# Redesigning a minibinder against beta-hydroxyacyl-ACP dehydratase

The target is beta-hydroxyacyl-ACP dehydratase from Planctomycetota, possibly a single domain of it.

Target sequence: MVGGWQVNHVSPEQLLPHRAPFLFIDNICQLGDGAVRATWTIRGDEDFLRGHFPDDAIIPGVLIGEALAQAAGIALTSLPGEGIGVRRPGFLAHINLRFHAPARPPCQIELSAKVSGGMGSLHQFDVTAHSQSERLASGILVLAVPPTTPAQT

Starting binder sequence: QSDDDKLKVTVREQADGSLLVLVDFEGIPVLAKLIPANYRVASARASRDEDGDIELDVTFEPR

The predicted pose of the binder on its target:
């Protein structure tokens, strides 16, 4: 496998609890070793574009941030020994993002997240969002993974 | 007017006890996240750099 893992048979719904209309990952292109590349396709008729803005539809930056958090949650599932297969993205402990450019529909946004550090239950990810050749957003996210409660008999 | 005057943080308790955190900078929504009721916004900062890009930085921590 070149440039990471190929995951043609894994859908976002298998790795995240999120569902339409609040799932912003359509396809997982690569997943492995705490890294993901994924896509989010916006057609232009989505409800979140109504009023944002009249006559100039722009993908809200807040939703790009959420899409990056979902991507980081998927990347987290590929780390060894981390309750893999639990459909939880973790809690957002820290976000530092820079918004470089607006995205206008129709577009496909490429979302990337790669683990860059961690301590205990905290996992840090470097994240980016691009549309074609244009960088839309970049920065870091830190996800806190709650401990798994043991089953009682 | 300073960058601090342009930043608005709102915290709203939801029916299930979770907290909805909304952050606006210069009237632009830049973060909307639910956090557990035992968490709080520890810090929030946003600014616009010389290229016009918005930088957002928010930290949550347990109470």
């Amino acid at each position: 496998m070149v440039g990471g893992w190929q995951v043609n048979h894994v859908s976002p719904e298998q790795l995240l609890p999120h569902r339409a209309p609040f799932l912003f990952i359509d396809n997982i292109c690569q997943l492995g070793d705490g890294a993901v590349r994924a896509t989010w396709t916006i057609r232009g008729d989505e409800d979140f574009l109504r009023g944002h803005f009249p006559d100039d539809a722009i993908i809200p930056g807040v939703l790009i941030g959420e899409a990056l958090a979902q991507a980081a949650g998927i990347a987290l599932t590929s780390l060894p020994g981390e309750g893999i297969g639990v459909r939880r993205p973790g809690f957002l402990a820290h976000i530092n993002l820079r918004f470089h450019a607006p995205a206008r529909p129709p577009c496909q946004i490429e979302l990337s997240a790669k683990v860059s550090g961690g301590m205990g239950s905290l996992h840090q990810f470097d994240v980016t969002a691009h549309s074609q050749s244009e960088r839309l957003a970049s920065g870091i996210l830190v996800l806190a993974v709650p401990p798994t409660t043991p089953a009682q008999t | 007017q300073s960058d601090d005057d342009k930043l608005k943080v709102t915290v709203r308790e939801q029916a299930d006890g979770s907290l909805l955190v909304l952050v606006d900078f210069e009237g632009i929504p830049v973060l909307a996240k639910l956090i557990p009721a035992n968490y709080r916004v520890a810090s929030a900062r946003a600014s616009r750099d010389e290229d016009g890009d918005i930088e957002l930085d928010v930290t949550f921590e347990p109470r």

Every structure here is modelled, and every verdict on binding is a prediction drawn from such a model, not a measurement.

## Round 1

The binder's Asp53 rests against target Arg98, Phe99 and His100 and hydrogen-bonds to the histidine, while its Asp57 touches and hydrogen-bonds to target Asn96. Are p.Asp53Phe and p.Asp57Thr together likely to make the binder stickier?

No, likely far less sticky, and the starting design remains the running best. The variant cannot be placed reliably on the target. Disturbed polar contacts may be responsible, though this round cannot separate the substitutions.

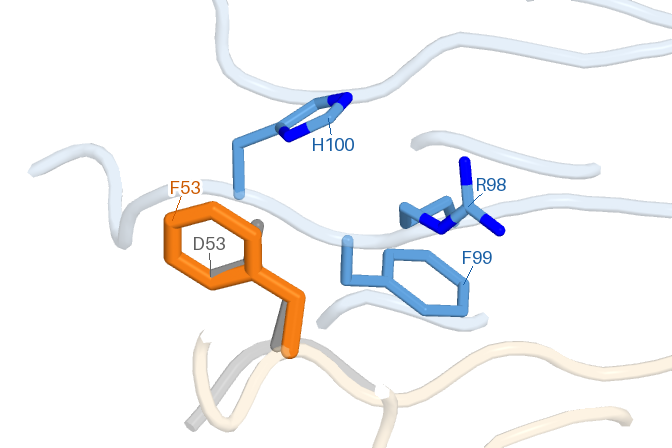
The p.Asp53Phe substitution beside target Arg98, Phe99 and His100, with the old side chain gray, the new one orange and target residues blue. Throughout, dashed lines are the polar contacts of just the one model drawn; some don't hold up in repeat predictions, and the text doesn't count them.

## Round 2

Binder Ala32 grazes target Val62. Binder Val58 makes backbone hydrogen bonds with target His94 and Ile95 and packs against that isoleucine. What should we expect from p.Ala32Gly with p.Val58Leu?

Probably diminished binding. Gly32 still grazes the target and Leu58 keeps the hydrogen bonds, but the packing against Ile95 disappears. Leucine may fit less well despite being hydrophobic, or glycine may loosen its strand.

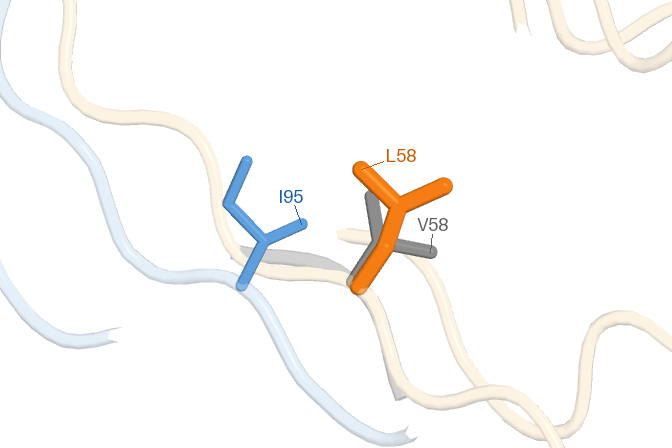
The p.Val58Leu substitution beside target Ile95.

## Round 3

Ser18, in the binder's second strand, has no lasting contact with the target. Does p.Ser18Thr compromise binding?

No, predicted binding is about the same. Threonine also makes no lasting contact, so its extra methyl group presumably matters little. With no gain, it is not carried forward.

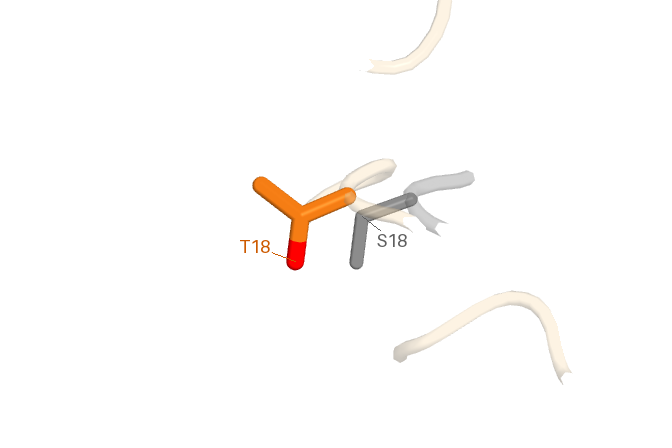
The p.Ser18Thr substitution, with no target residue near enough to draw.

## Round 4

Binder Asp49 forms a salt bridge with target Arg98. Binder Phe60 lies against target Leu92 and Ala93 and pairs with the alanine's backbone. How does a variant with p.Asp49Thr and p.Phe60Val compare with the running best?

It probably underperforms by a wide margin, and no dependable binding arrangement emerges. A charge pair and a broad aromatic surface go at once, and either loss could matter.

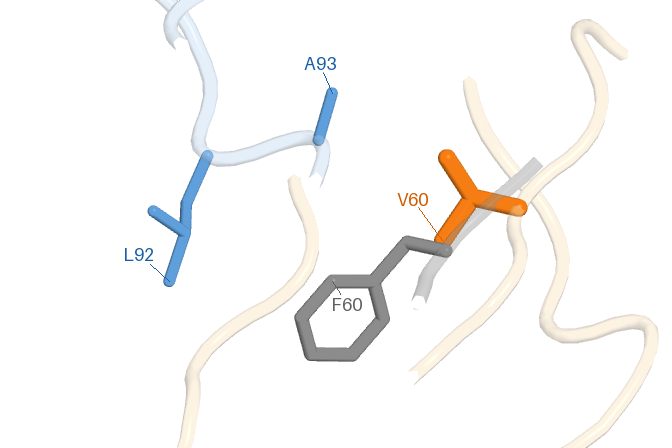
The p.Phe60Val substitution near target Leu92 and Ala93, with the variant overlaid on the earlier design's pose.

## Round 5

Binder Pro29 just reaches target Val62, while binder Glu55 hydrogen-bonds to target Asn96 and forms a salt bridge with target Arg98. Does the variant carrying p.Pro29Leu and p.Glu55Lys bind less well than the running best?

Yes, it is predicted to bind less well. Leu29 packs against Val62 and Lys55 against Arg98, but the glutamate's polar interactions are gone. A positive charge beside arginine may be costly, as may giving up proline's rigidity.

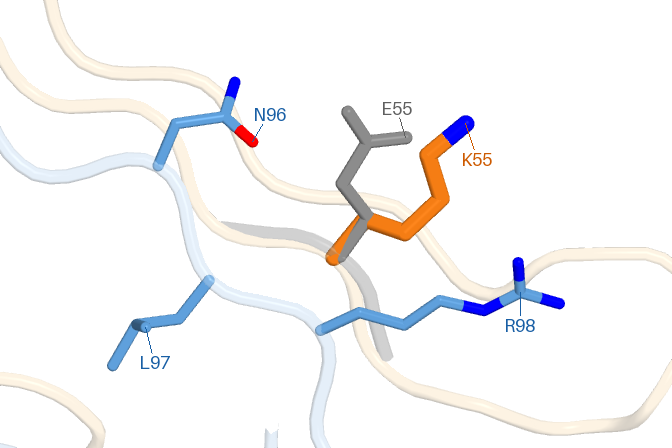
The p.Glu55Lys substitution opposite target Asn96, Leu97 and Arg98.

## Round 6

Pro36, in a binder loop, sits against target Phe91, and binder Asp57 hydrogen-bonds to target Asn96. Are p.Pro36Ser and p.Asp57Gln likely to give a stickier binder?

No, likely a much less sticky one, whose position on the target is uncertain. Serine offers an aromatic ring less nonpolar surface than proline does, and glutamine may be too long to reproduce the aspartate's hydrogen bond. Either could contribute.

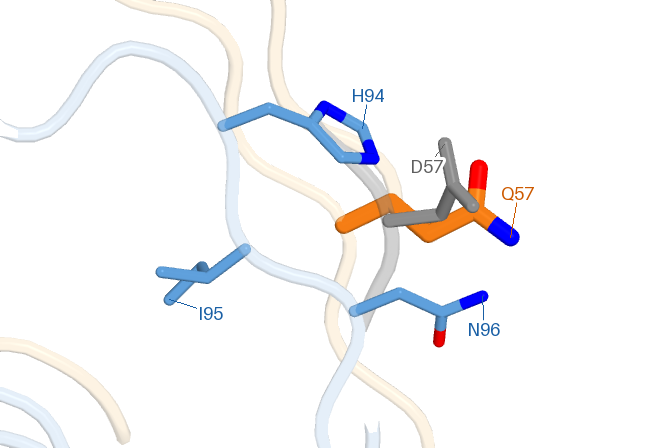
The p.Asp57Gln substitution near target His94, Ile95 and Asn96.

## Round 7

Recall that binder Asp53 meets target Arg98, Phe99 and His100. Does p.Asp53Tyr, on its own, compromise binding?

Yes, predicted binding is severely compromised, leaving no trustworthy contacts to inspect. Together with the phenylalanine in round 1, this suggests that a bulky ring is a poor replacement for a small acid beside the target's arginine and histidine.

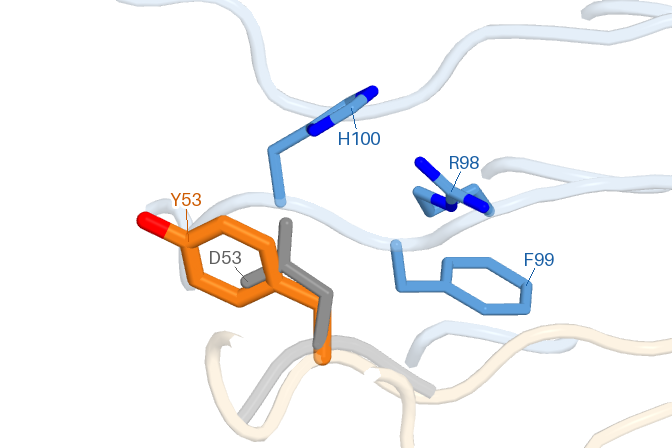
The p.Asp53Tyr substitution beside target Arg98, Phe99 and His100.

## Round 8

In the binder's fifth strand, Leu56 pairs backbone to backbone with target Leu97, and neighbouring Asp57 engages target Asn96. What is the expected outcome of p.Leu56Lys with p.Asp57Gly?

Probably greatly diminished binding, with no well-defined complex. Backbone pairing needs a well-ordered strand, and either a charge in place of leucine or a flexible glycine could unsettle it.

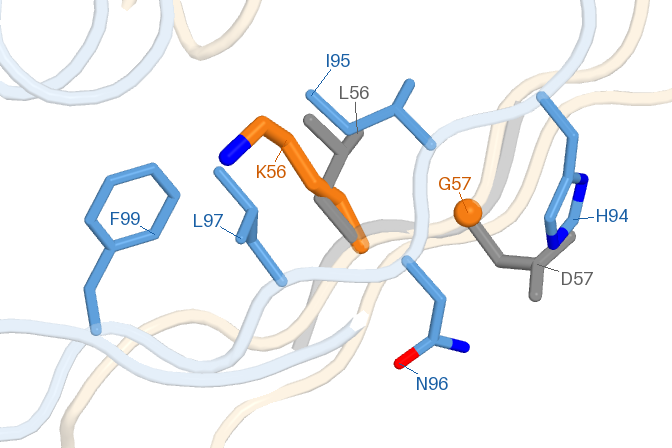
The p.Leu56Lys and p.Asp57Gly substitutions, overlaid on the earlier design's pose, near target His94, Ile95, Asn96, Leu97 and Phe99.

## Round 9

Lys33, in the binder's third strand, forms a salt bridge with target Glu66 and leans on target Leu92. How does p.Lys33Leu fare against the running best?

It probably falls far short, and the model cannot settle where the binder sits. Leucine cannot form the salt bridge, but it also brings a branched, nonpolar shape, and we cannot tell from this result which change matters.

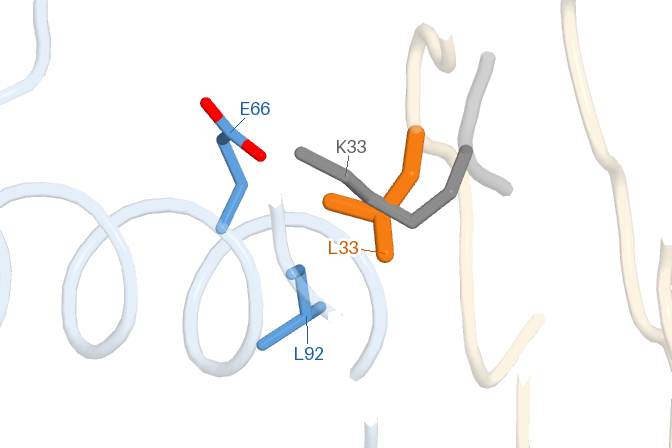
The p.Lys33Leu substitution near target Glu66 and Leu92.

## Round 10

Binder Asp49 pairs its charge with target Arg98, and binder Val58 packs against target Ile95 alongside its backbone hydrogen bonds. Do p.Asp49Trp and p.Val58Asn make the design bind less well?

Yes, far less well in the prediction, which offers no reliable placement. Tryptophan removes an acid and asparagine puts a polar group at a hydrophobic contact, so both are plausible causes.

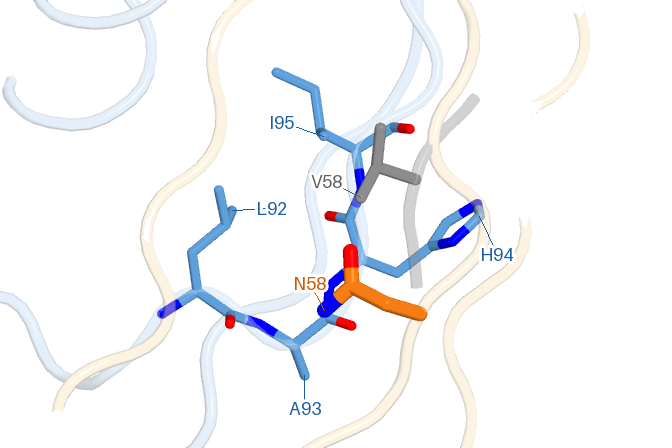
The p.Val58Asn substitution, overlaid on the earlier design's pose, near target Leu92, Ala93, His94 and Ile95.

## Round 11

Binder Lys33 still has its salt bridge to target Glu66 and its contact with target Leu92. Is p.Lys33Ser likely to make the binder stickier?

Yes, likely stickier, and this variant replaces the starting design as the running best. Ser33 has no salt bridge and only brushes Leu92. Elsewhere, binder Leu56 gains packing against target Ile95, while binder Asp53 loses its hydrogen bond to target His100.

The salt bridge thus appears dispensable, and its loss alone cannot explain round 9. Perhaps a small polar residue lets the strands settle together in a way that neither lysine nor leucine allows.

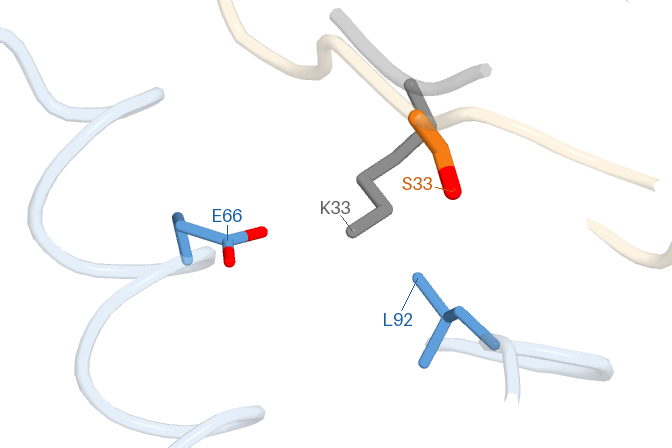
The p.Lys33Ser substitution near target Glu66 and Leu92.

## Round 12

Binder Ile54 meets target Phe99 through both backbone pairing and packing. What binding outcome do we expect from p.Ile54Leu?

Probably unchanged binding. Leucine keeps both interactions, although binder Leu56 no longer packs against target Ile95. The position seems to accept either of these similarly sized hydrophobic residues, and the running best retains isoleucine.

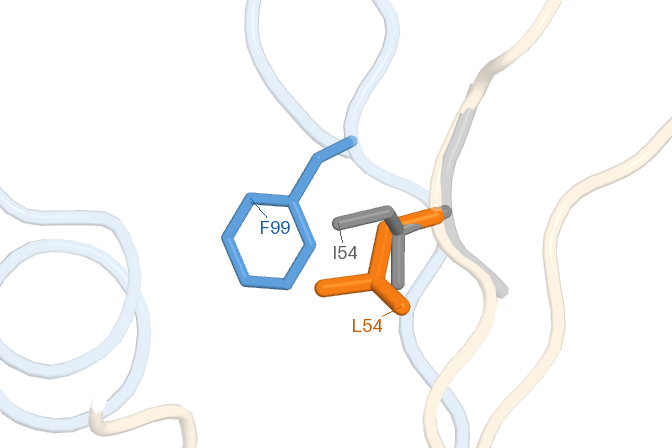
The p.Ile54Leu substitution beside target Phe99.

## Round 13

Binder Ala32 now lightly touches target Val62 and Glu66, and binder Val58 remains against target Ile95. Do p.Ala32Gln and p.Val58Thr compromise binding?

Yes, binding is predicted to suffer. Gln32 makes only glancing contact with target Phe22, Val62 and Glu66. Thr58 preserves the backbone hydrogen bonds but loses the Ile95 packing. Threonine resembles valine with a hydroxyl replacing a methyl, which may suit that nonpolar neighbour poorly, though glutamine could share the blame.

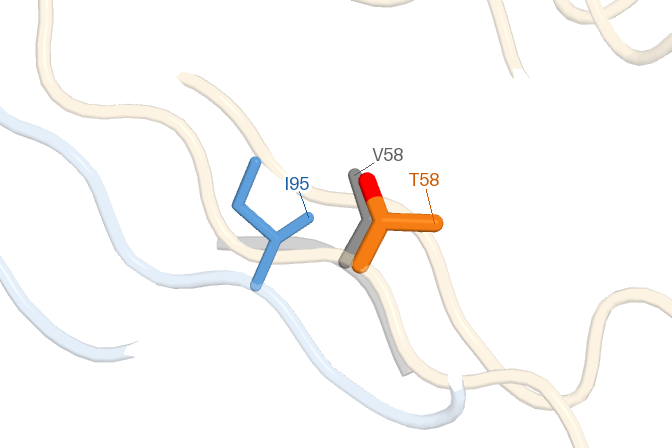
The p.Val58Thr substitution beside target Ile95.

## Round 14

Binder Glu55 forms a salt bridge with target Arg98. How does p.Glu55Asp, the same charge on a shorter side chain, compare with the running best?

It probably underperforms. Asp55 keeps the salt bridge and packs against Arg98, and binder Asp53 regains its hydrogen bond to target His100, but binder Leu56 loses its packing against target Ile95. The shorter reach may shift the strand unfavourably, so keeping a charge pair is no guarantee.

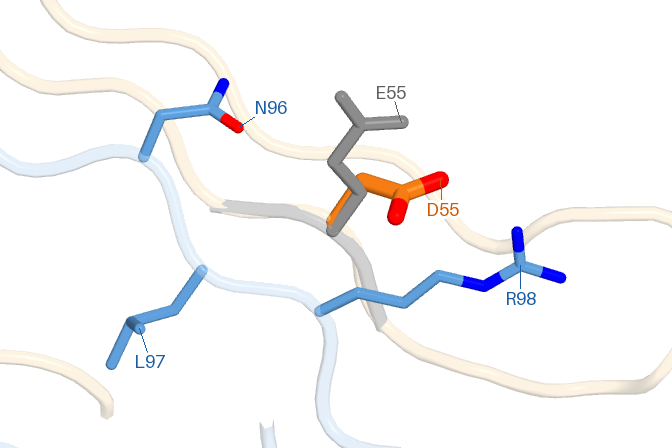
The p.Glu55Asp substitution opposite target Asn96, Leu97 and Arg98.

## Round 15

Binder Val58 hydrogen-bonds through its backbone to target His94 and Ile95 and nestles against the latter. Does the p.Val58Ser variant bind less well than the running best?

Yes, it is predicted to bind far less well. The hydrogen bonds survive and the packing goes, just as with leucine and threonine, but here the substitution stands alone. We can infer that valine's nonpolar, beta-branched side chain, which also favours strands, supplies something backbone pairing cannot.

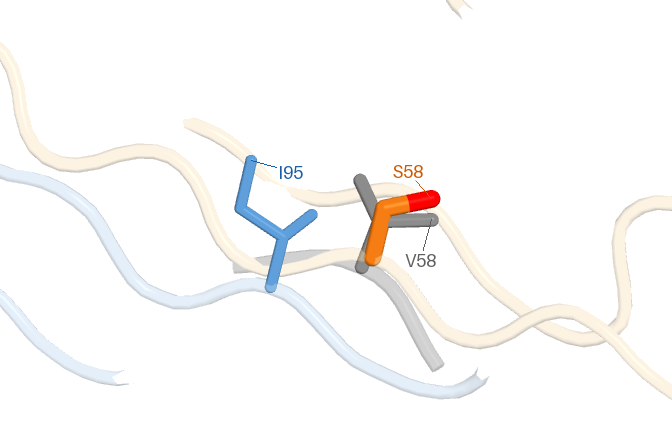
The p.Val58Ser substitution beside target Ile95.

## Round 16

Binder Val30 only skims target Val62 and Phe99, while binder Glu55 holds its salt bridge to target Arg98. Are p.Val30Leu and p.Glu55Val likely to make the binder stickier?

Yes, likely stickier, and both join Ser33 in the running best. Leu30 now packs against Phe99, and Val55 lies against Arg98 without a charge pair. Leucine's extra length may close a gap, and valine may steady the strand while meeting the arginine's hydrocarbon stem. Neither can be credited alone.

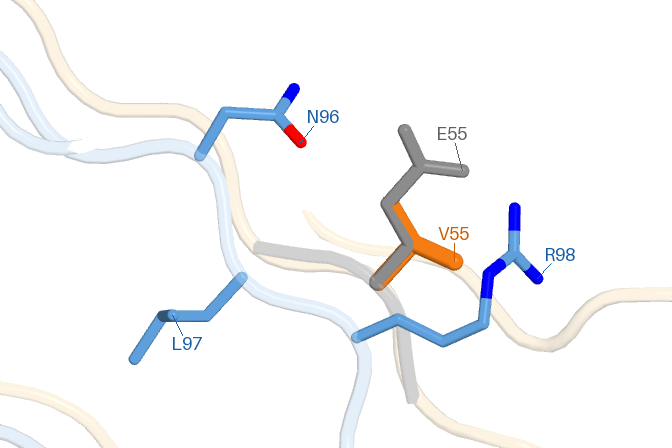
The p.Glu55Val substitution opposite target Asn96, Leu97 and Arg98.

## Round 17

The binder's loop residue Pro36 rests on target Phe91, as does binder Tyr39 at this stage. What is the expected outcome of p.Pro36Leu?

Probably sharply diminished binding. Leu36 still contacts Phe91, but Tyr39 loses its packing there. Proline may shape the loop so that the tyrosine can reach the ring, which would also fit the result with serine in round 6.

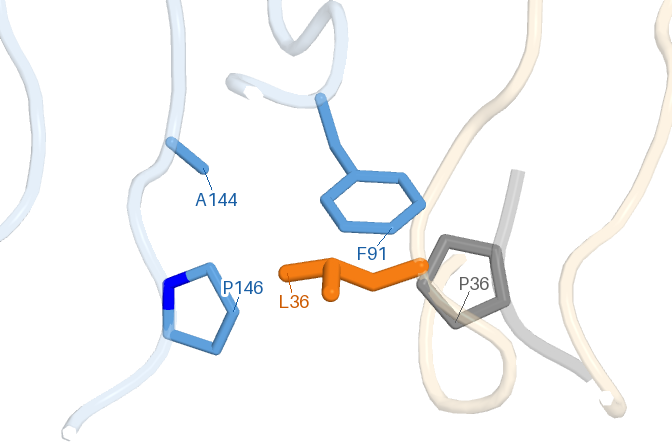
The p.Pro36Leu substitution near target Phe91, Ala144 and Pro146.

## Round 18

Binder Ala32 is in faint contact with target Val62, and binder Val55 lies against target Arg98. Do p.Ala32Met and p.Val55Asp compromise binding?

Yes, modelled binding is weaker. Met32 merely brushes target Val62 and Glu66, and Asp55 hardly engages target Asn96, Leu97 or Arg98, although binder Leu56 gains packing against target Phe99. Aspartate's poor fit to strands could explain both this and round 14, but methionine may contribute.

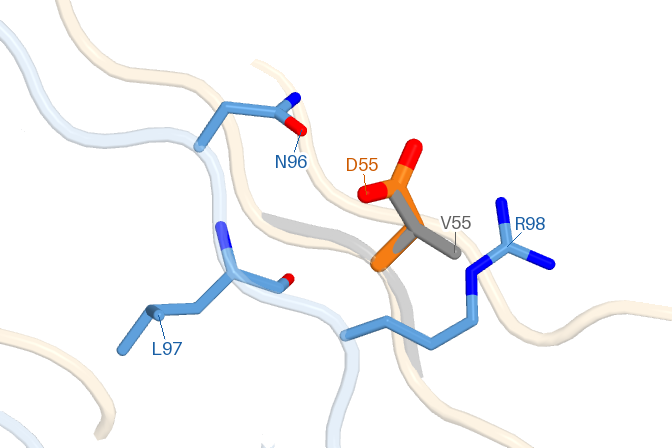
The p.Val55Asp substitution opposite target Asn96, Leu97 and Arg98.

## Round 19

Binder Pro29 now packs against target Val62. How does p.Pro29Ile measure up to the running best?

It probably underperforms, so proline stays. Isoleucine packs against Val62 too, and the contacts do not explain the difference.

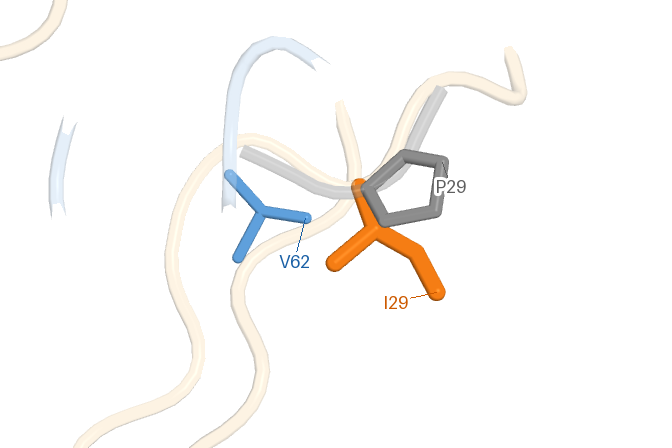
The p.Pro29Ile substitution beside target Val62.

## What this target wants from a binder

The best design overall comes from round 16. It carries p.Val30Leu, p.Lys33Ser and p.Glu55Val, has a confidently modelled interface, and is predicted to bind far better than the start.

Final binder sequence: QSDDDKLKVTVREQADGSLLVLVDFEGIPLLASLIPANYRVASARASRDEDGDIVLDVTFEPR

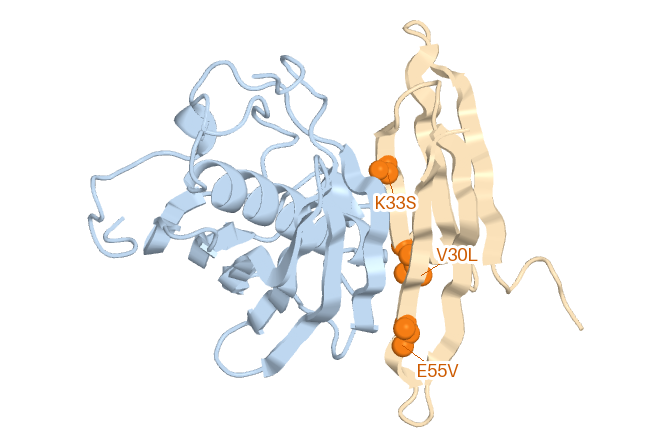
The whole final complex, with the target pale blue, the binder pale orange and the side chains that differ from the start as orange spheres.

The predictions favour a binder that pairs a strand with the target's own. Binder Ile54, Leu56, Val58 and Phe60 make backbone hydrogen bonds with target Phe99, Leu97, Ile95 and Ala93, respectively, and all carry hydrophobic side chains. The clearest preference is for valine at position 58, while position 54 accepts isoleucine or leucine. Leu56 and Phe60 are changed only in pairs of substitutions, so the case for them is less certain.

Polar residues accompany this pairing. The favoured design keeps binder Asp49 bridging to target Arg98, binder Asp57 bonding to target Asn96 and binder Thr59 bonding to target His94, though none is tested alone. Binder position 53, beside target Arg98 and His100, prefers its small aspartate to an aromatic ring.

Around the strand, the predictions favour close nonpolar contact: binder Pro29 on target Val62, binder Leu30 on target Phe99, binder Leu31 on target Ile95, and binder Pro36 and Tyr39 on target Phe91. Not every salt bridge needs saving, since serine is preferred at binder position 33, and valine does well at 55 in company with Leu30.

In the binder, the predictions argue against replacing Pro29, Pro36 or Val58, and against leucine at 33, aromatic bulk at 53 or aspartate at 55.